# Fitting a nanobody to the ribonuclease VapC

How does a binder grip a surface that mixes strands, greasy side chains and acidic helices? Strands offer backbone hydrogen bonds, nonpolar groups need close packing, and charges need partners or water. This site on VapC, a ribonuclease from Actinomycetota, presents all three problems.

Target sequence: MELRDAGARRWLLLDKSALARSGRLDPALGSPCLCAITRLEMLYSARSADAYEQLETELDVFHELSIDAETIAIARTAQRELAAQAHHRVPIPDLLIAACAQQHQAALLHLDRHYDVLARVLAFTPLRLEPRSPAVGG

Starting nanobody: EVQLVESGGGLVQPGGSLRLSCTASGMDSDDNIMGWYRQAPGNQRELAATINSRGYTYYADSVKGRFTISRDKNTVYLQMNSLKPEDTAVYYCHLVIPESRTYAYEYWGQGTQVTVSS

A model of the two together, with the target as the first chain:
């Protein structure tokens, strides 16, 4: 059996905002997953030890893409290239998440404009969520 | 070759219960994620519940507290209690096998109809 005939799907890396909508995602976009950075950002928002532990167990269902020395090297190169454009001041978590997406050839599902900047210097497939509130201006 | 066989759907009155099951054959039992998606007519397929091989679970907000997912090795179950008309959908068993740094393998069952109607 060839890999392509077995229903292979690229990874779909979720940022914090995308996880809240993960159950409504088109399955054709990819297989949902996290990385250590998105896990830490979500856990950061917990307001008590009990809430932290509960969220931790919910996040443990997801596959997790590695953050390693290759990720850091990709992130450093991207930051240097952004500095040449006077845009290197993107948040470090966003930089690392985008570097992880490139490393694993993943799509990245997000609501954050910083990923549009990062896509100028990193090769990942940015998939932007629609805002959750359908305010005027549609 | 991986195959998924679902069962347990049917017609039930509001407030009733159903239990779905799905057995995976040919599956690597070390690291995988199984779950249930559902699709109502005219809607996009959406997640109901997932469980990984270590027993951790995740539920959509719309079913949390009413549905319970569980597994016994290669068989996954969805206990659906307090069913509502809006739970009417085809329920699909779903399997994800993380096989590569850049890809997962995904498999889908044929679907089983759940109808909640008076």
């Amino acid at each position: 059996m060839e890999l392509r005939d077995a229903g292979a799907r690229r990874w779909l890396l979720l940022d914090k905002s995308a996880l809240a909508r993960s159950g409504r995602l088109d399955p054709a976009l990819g297989s949902p997953c996290l990385c250590a950075i998105t896990r830490l950002e979500m856990l950061y928002s917990a307001r008590s030890a009990d809430a932290y532990e509960q969220l931790e167990t919910e996040l443990d269902v997801f596959h997790e893409l590695s953050i390693d020395a290759e990720t850091i090297a990709i992130a450093r190169t991207a930051q240097r290239e952004l500095a040449a454009q006077a845009h290197h001041r993107v948040p470090i978590p966003d930089l690392l998440i985008a570097a992880c997406a490139q490393q694993h050839q993943a799509a990245l599902l997000h609501l954050d404009r910083h990923y549009d900047v990062l896509a100028r210097v990193l090769a990942f497939t940015p998939l932007r969520l629609e805002p959750r509130s359908p305010a005027v201006g549609g | 070759e991986v195959q998924l066989v679902e069962s347990g759907g049917g017609l039930v009155q509001p407030g009733g219960s159903l239990r779905l099951s799905c057995t995976a054959s040919g599956m690597d039992s070390d690291d995988n994620i199984m779950g249930w998606y559902r699709q109502a007519p005219g809607n996009q397929r959406e997640l109901a519940a997932t469980i990984n091989s270590r027993g951790y679970t995740y539920y959509a907000d719309s079913v949390k507290g009413r549905f319970t997912i569980s597994r016994d090795k290669n068989t996954v179950y969805l206990q659906m209690n307090s069913l509502k008309p809006e739970d009417t959908a085809v329920y699909y068993c779903h399997l994800v096998i993380p096989e590569s740094r850049t890809y997962a393998y995904e498999y889908w069952g044929q679907g089983t109809q759940v109808t909640v109607s008076s």

Every structure and outcome here comes from computation, with nothing measured at the bench. Numbering runs sequentially along each chain, without antibody conventions. Mutations are always in the nanobody, and each mutant is made from and compared with the incumbent, the best design so far.

## 1. Y58->G and V96->I

What if CDR2 loses a ring while CDR3 gains a methyl group?

Result: The mutant is a poorer predicted binder. Y58 packs against target V61 and F62, whereas glycine only grazes V61. Isoleucine at 96 leans more firmly on target S31, but the salt bridge from binder K64 to target E58 disappears. Neither mutation can be blamed separately.

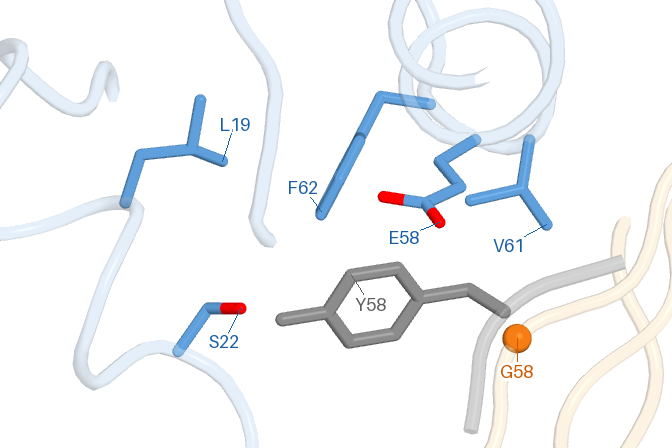
Y58->G near target E58, V61 and F62, with the old side chain gray, the new one orange and target residues blue. These views use one predicted model apiece and draw its polar contacts as dashes; the discussion ignores those that don't recur across predictions.

## 2. R101->G

Does CDR3 need this positive charge?

Result: Predicted binding weakens. Glycine cannot replace the arginine's salt bridge with target E70, and binder S100 and T102 also lose contacts. Both the missing charge and a looser loop may contribute.

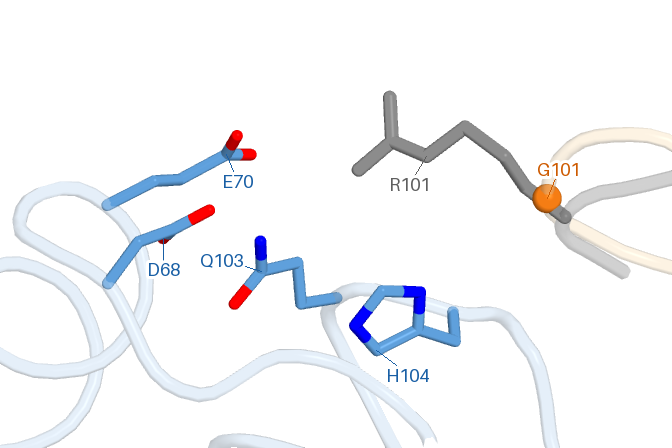
R101->G with target D68, E70, Q103 and H104.

## 3. P98->I

Can isoleucine stand in for a CDR3 proline?

Result: This is a far poorer predicted binder. Both residues pack on target W11 and H63, but the bridge from binder R101 to target E70 is lost. Proline restricts the backbone, so it may position the residues that follow.

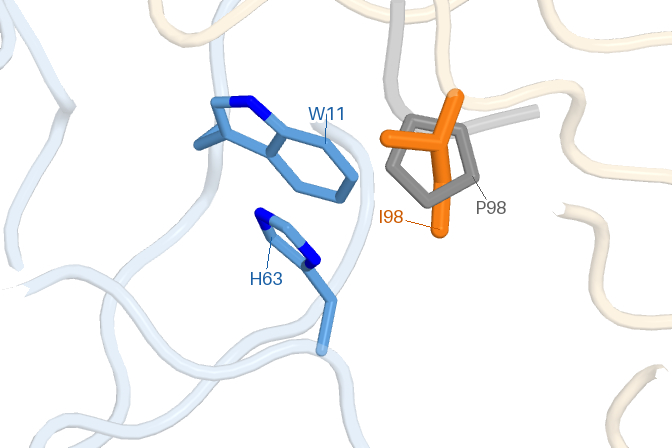
P98->I beside target W11 and H63.

## 4. A104->V

What do extra methyl groups do in this part of CDR3?

Result: The mutant is predicted to bind much more weakly. Valine keeps alanine's backbone pairing with target R9 and its contact with target W11, and adds packing on target R9 and S31. However, binder S100 and Q106's starting counterpart, E106, lose backbone hydrogen bonds, suggesting that the bulk displaces the loop.

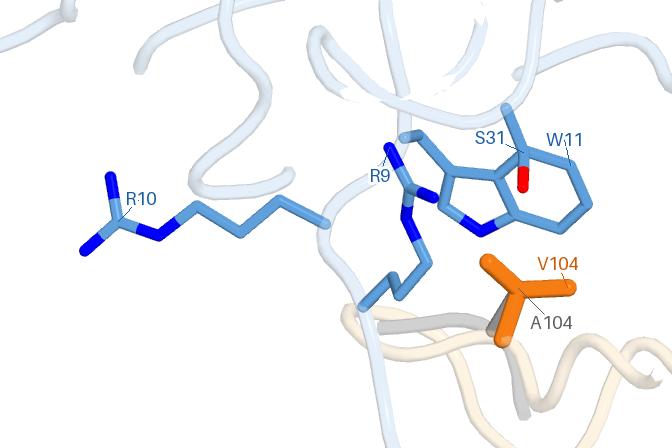
A104->V among target R9, R10, W11 and S31.

## 5. S100->K

How does lysine fare in place of this CDR3 serine?

Result: Predicted binding is far weaker. The serine's backbone hydrogen-bonds to target W11, which the lysine hardly reaches. Lysine has the same backbone groups, so a shift in the loop is a plausible cause.

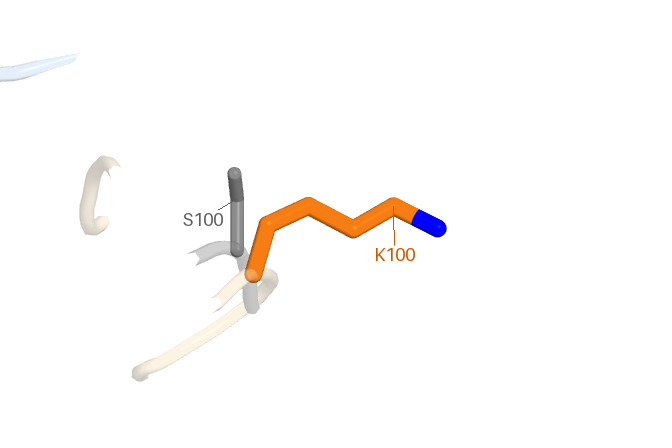
S100->K, with no target residue near enough to be drawn.

## 6. A104->R

Would a long, flexible side chain behave differently from valine?

Result: It too makes a far poorer predicted binder. The mutant has no reliable placement on the target, so its contacts cannot be read. Together with valine, this suggests little room where alanine meets target R9 and W11.

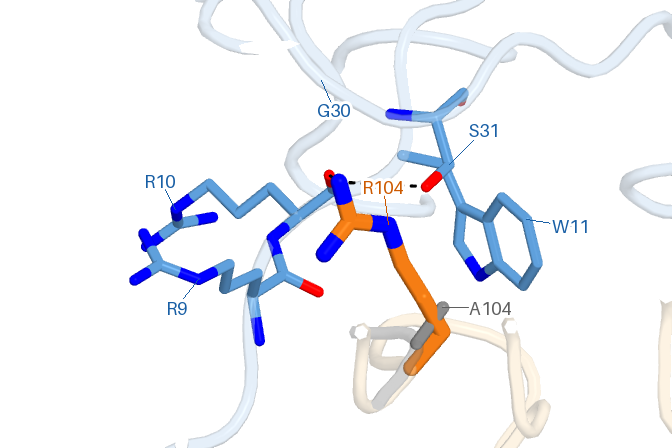
A104->R with target R9, W11 and S31.

## 7. Y56->F and E106->Q

What follows from removing a hydroxyl in CDR2 and a charge in CDR3?

Result: The mutant is predicted to bind more tightly and becomes the incumbent. Phenylalanine keeps tyrosine's packing on target T57, D60 and V61. Glutamine retains glutamate's contacts with target G7, R9 and S31, and adds packing and a hydrogen bond at target P27. Its amide can donate to a backbone carbonyl, which a carboxylate cannot. Binder T102 also gains backbone pairing with target W11. Both mutations carry forward, though their separate contributions are unknown.

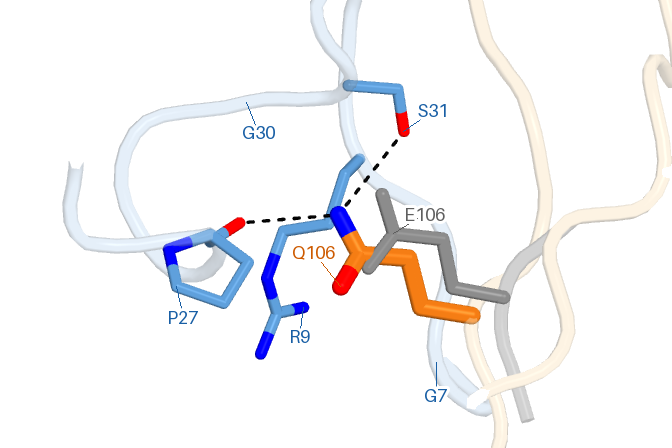
E106->Q with target G7, R9, P27 and S31.

## 8. F56->K

Does lysine suit a CDR2 position beside an acidic residue?

Result: Predicted binding is about the same, and F56 stays. Lysine packs on target D60 and V61, loses target T57 and forms no salt bridge. Its hydrocarbon stem apparently substitutes for the ring.

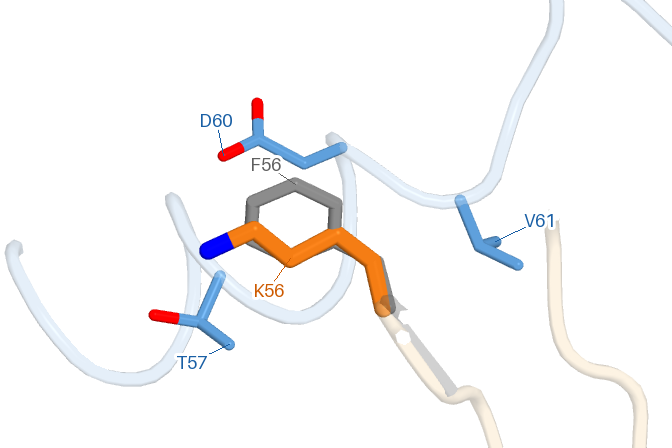
F56->K against target T57, D60 and V61.

## 9. P98->F

What about an aromatic ring in place of the proline?

Result: The mutant is predicted to bind far more weakly. Packing on target W11 and H63 persists, while binder T50 loses target V61. These contacts hardly explain so large a drop, but proline's compact shape or rigidity may matter.

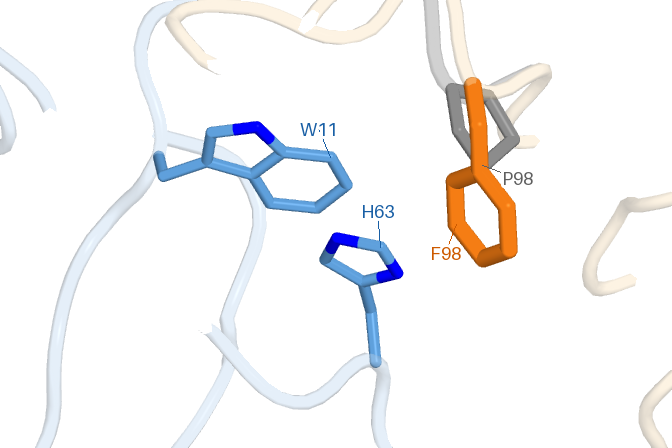
P98->F beside target W11 and H63.

## 10. Y105->G

How much does this CDR3 tyrosine contribute?

Result: Predicted binding is essentially unchanged, and the incumbent stands. The tyrosine rests on target G7 and A8, while glycine just brushes G7, and binder T102 loses its backbone pairing. The ring seems dispensable despite its contacts.

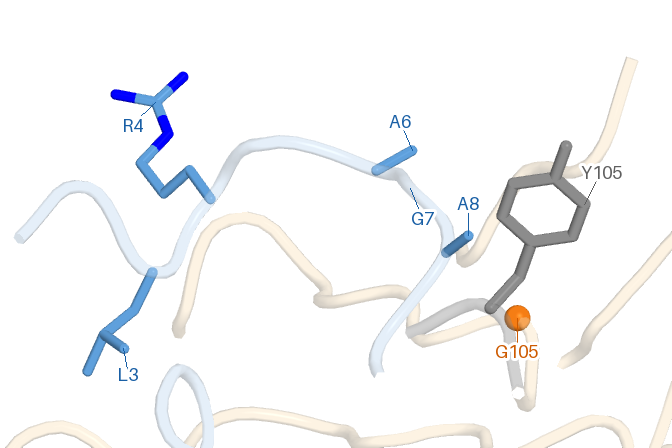
Y105->G near target A6, G7 and A8.

## 11. N52->M

Can methionine replace an amide in CDR2?

Result: It gives a far poorer predicted binder. Asparagine hydrogen-bonds to the backbone of target D60 and packs on target V61, whereas the mutant finds no dependable binding position. Methionine's side chain cannot supply that bond, which may explain the loss.

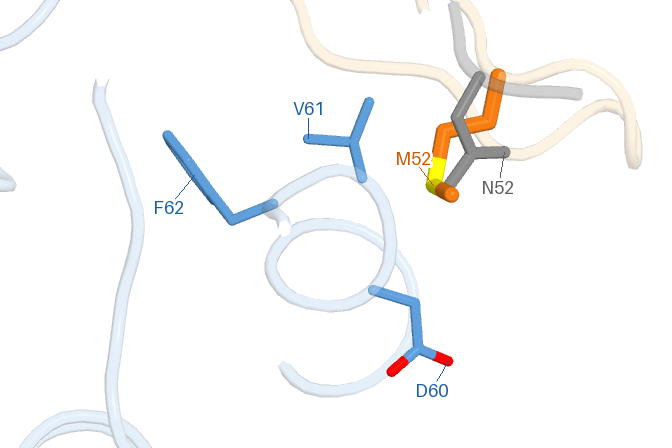
N52->M with target D60, V61 and F62.

## 12. I51->W

What does a large ring do at the neighbouring CDR2 position?

Result: The mutant is predicted to bind more weakly. Isoleucine only skims target V61, and tryptophan makes no consistent target contact. The interface offers little explanation, so the ring may disturb the nanobody's own packing.

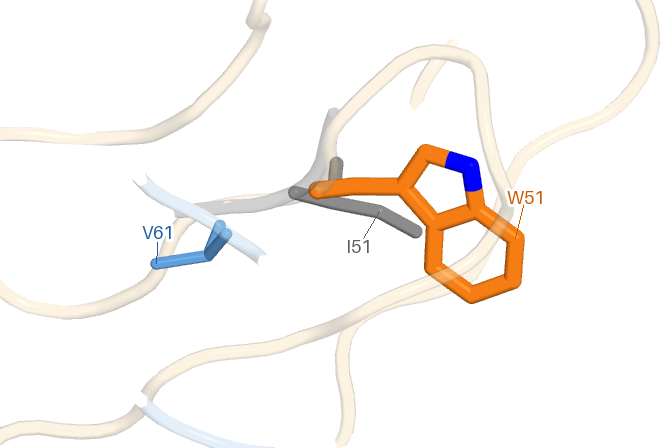
I51->W near target V61.

## 13. T102->Y

How does an aromatic side chain sit at this point in CDR3?

Result: This is a better predicted binder and the new incumbent. Tyrosine preserves threonine's backbone pairing with target W11 and its packing on target Q105, and also reaches target H104. A broad ring plausibly covers these flat polar groups better. Binder R101 gains a backbone hydrogen bond to target W11 as well.

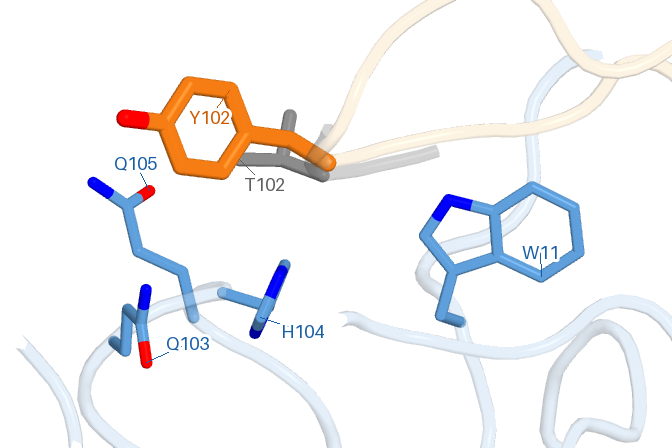
T102->Y with target W11, H104 and Q105.

## 14. Y58->M

Must this CDR2 position be aromatic?

Result: Predicted binding holds about level, so Y58 remains. In the incumbent, tyrosine hydrogen-bonds to target S22 and packs on target E58, V61 and F62. Methionine keeps only V61 and F62, suggesting that nonpolar coverage is the main job. That fits the earlier glycine mutant, although it carried a second mutation.

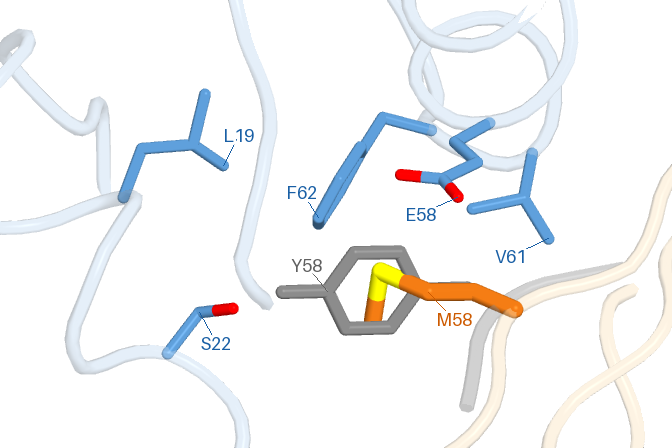
Y58->M with target S22, E58, V61 and F62.

## 15. T50->L

What happens when a CDR2 threonine becomes larger and fully nonpolar?

Result: Predicted binding tightens, and the mutant takes over as incumbent. Threonine touches target V61, while leucine spans both V61 and F62, probably shielding this greasy patch more completely. Binder H94 also comes to rest on target P27.

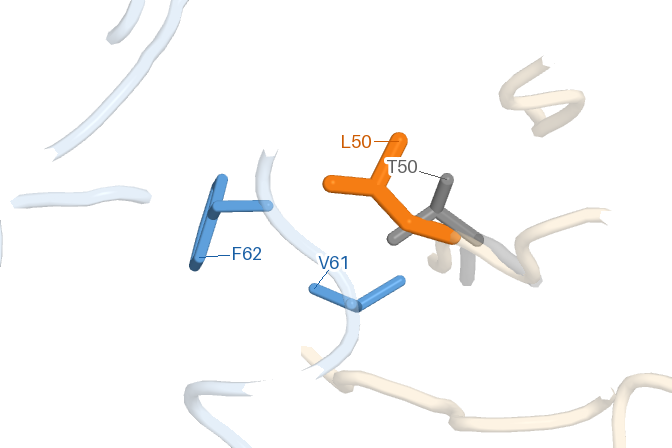
T50->L against target V61 and F62.

## 16. P98->D

Could a small acidic residue take the proline's place?

Result: The mutant is a poorer predicted binder, though the drop is smaller than with isoleucine or phenylalanine. Aspartate keeps target W11 but loses target H63. Elsewhere, binder W108 gains contacts with target L3, while binder R45 approaches the like-charged target R4. All three replacements are consistent with a need for proline's shape.

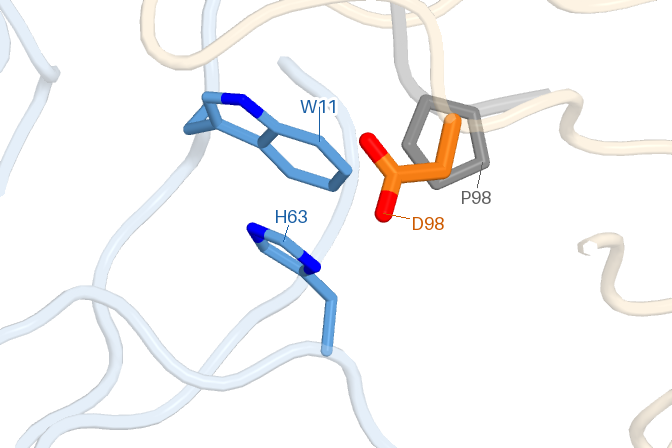
P98->D beside target W11 and H63.

## What this target wants

The overall best design is mutant 15, which carries T50->L, Y56->F, T102->Y and E106->Q. It is predicted to bind far more tightly than the starting nanobody, with a confidently modelled interface.

Final nanobody: EVQLVESGGGLVQPGGSLRLSCTASGMDSDDNIMGWYRQAPGNQRELAALINSRGFTYYADSVKGRFTISRDKNTVYLQMNSLKPEDTAVYYCHLVIPESRYYAYQYWGQGTQVTVSS

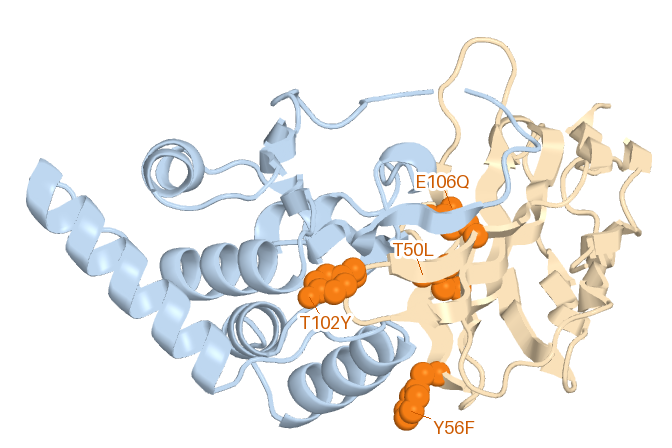
The final complex, with the target pale blue, the binder pale orange and side chains that differ from the start as orange spheres.

In CDR3, the predictions favor backbone pairing from binder positions 102, 104 and 106 to target W11, R9 and G7. They favor keeping P98, S100 and a small A104, with R101 facing target E70 and tyrosine at 102 covering target H104 and Q105. Glutamine at 106 suits target P27, although it is tested only alongside F56.

In CDR2, they favor leucine at 50 and tyrosine or methionine at 58 over target V61 and F62, with N52 bonding to the adjacent target backbone. Binder positions 56 and 105 appear more tolerant.

The predictions argue against replacing P98, enlarging A104, removing the R101 side chain, or placing lysine at 100, tryptophan at 51 or methionine at 52. They favor added bulk where it extends packing and leaves the backbone hydrogen bonds intact.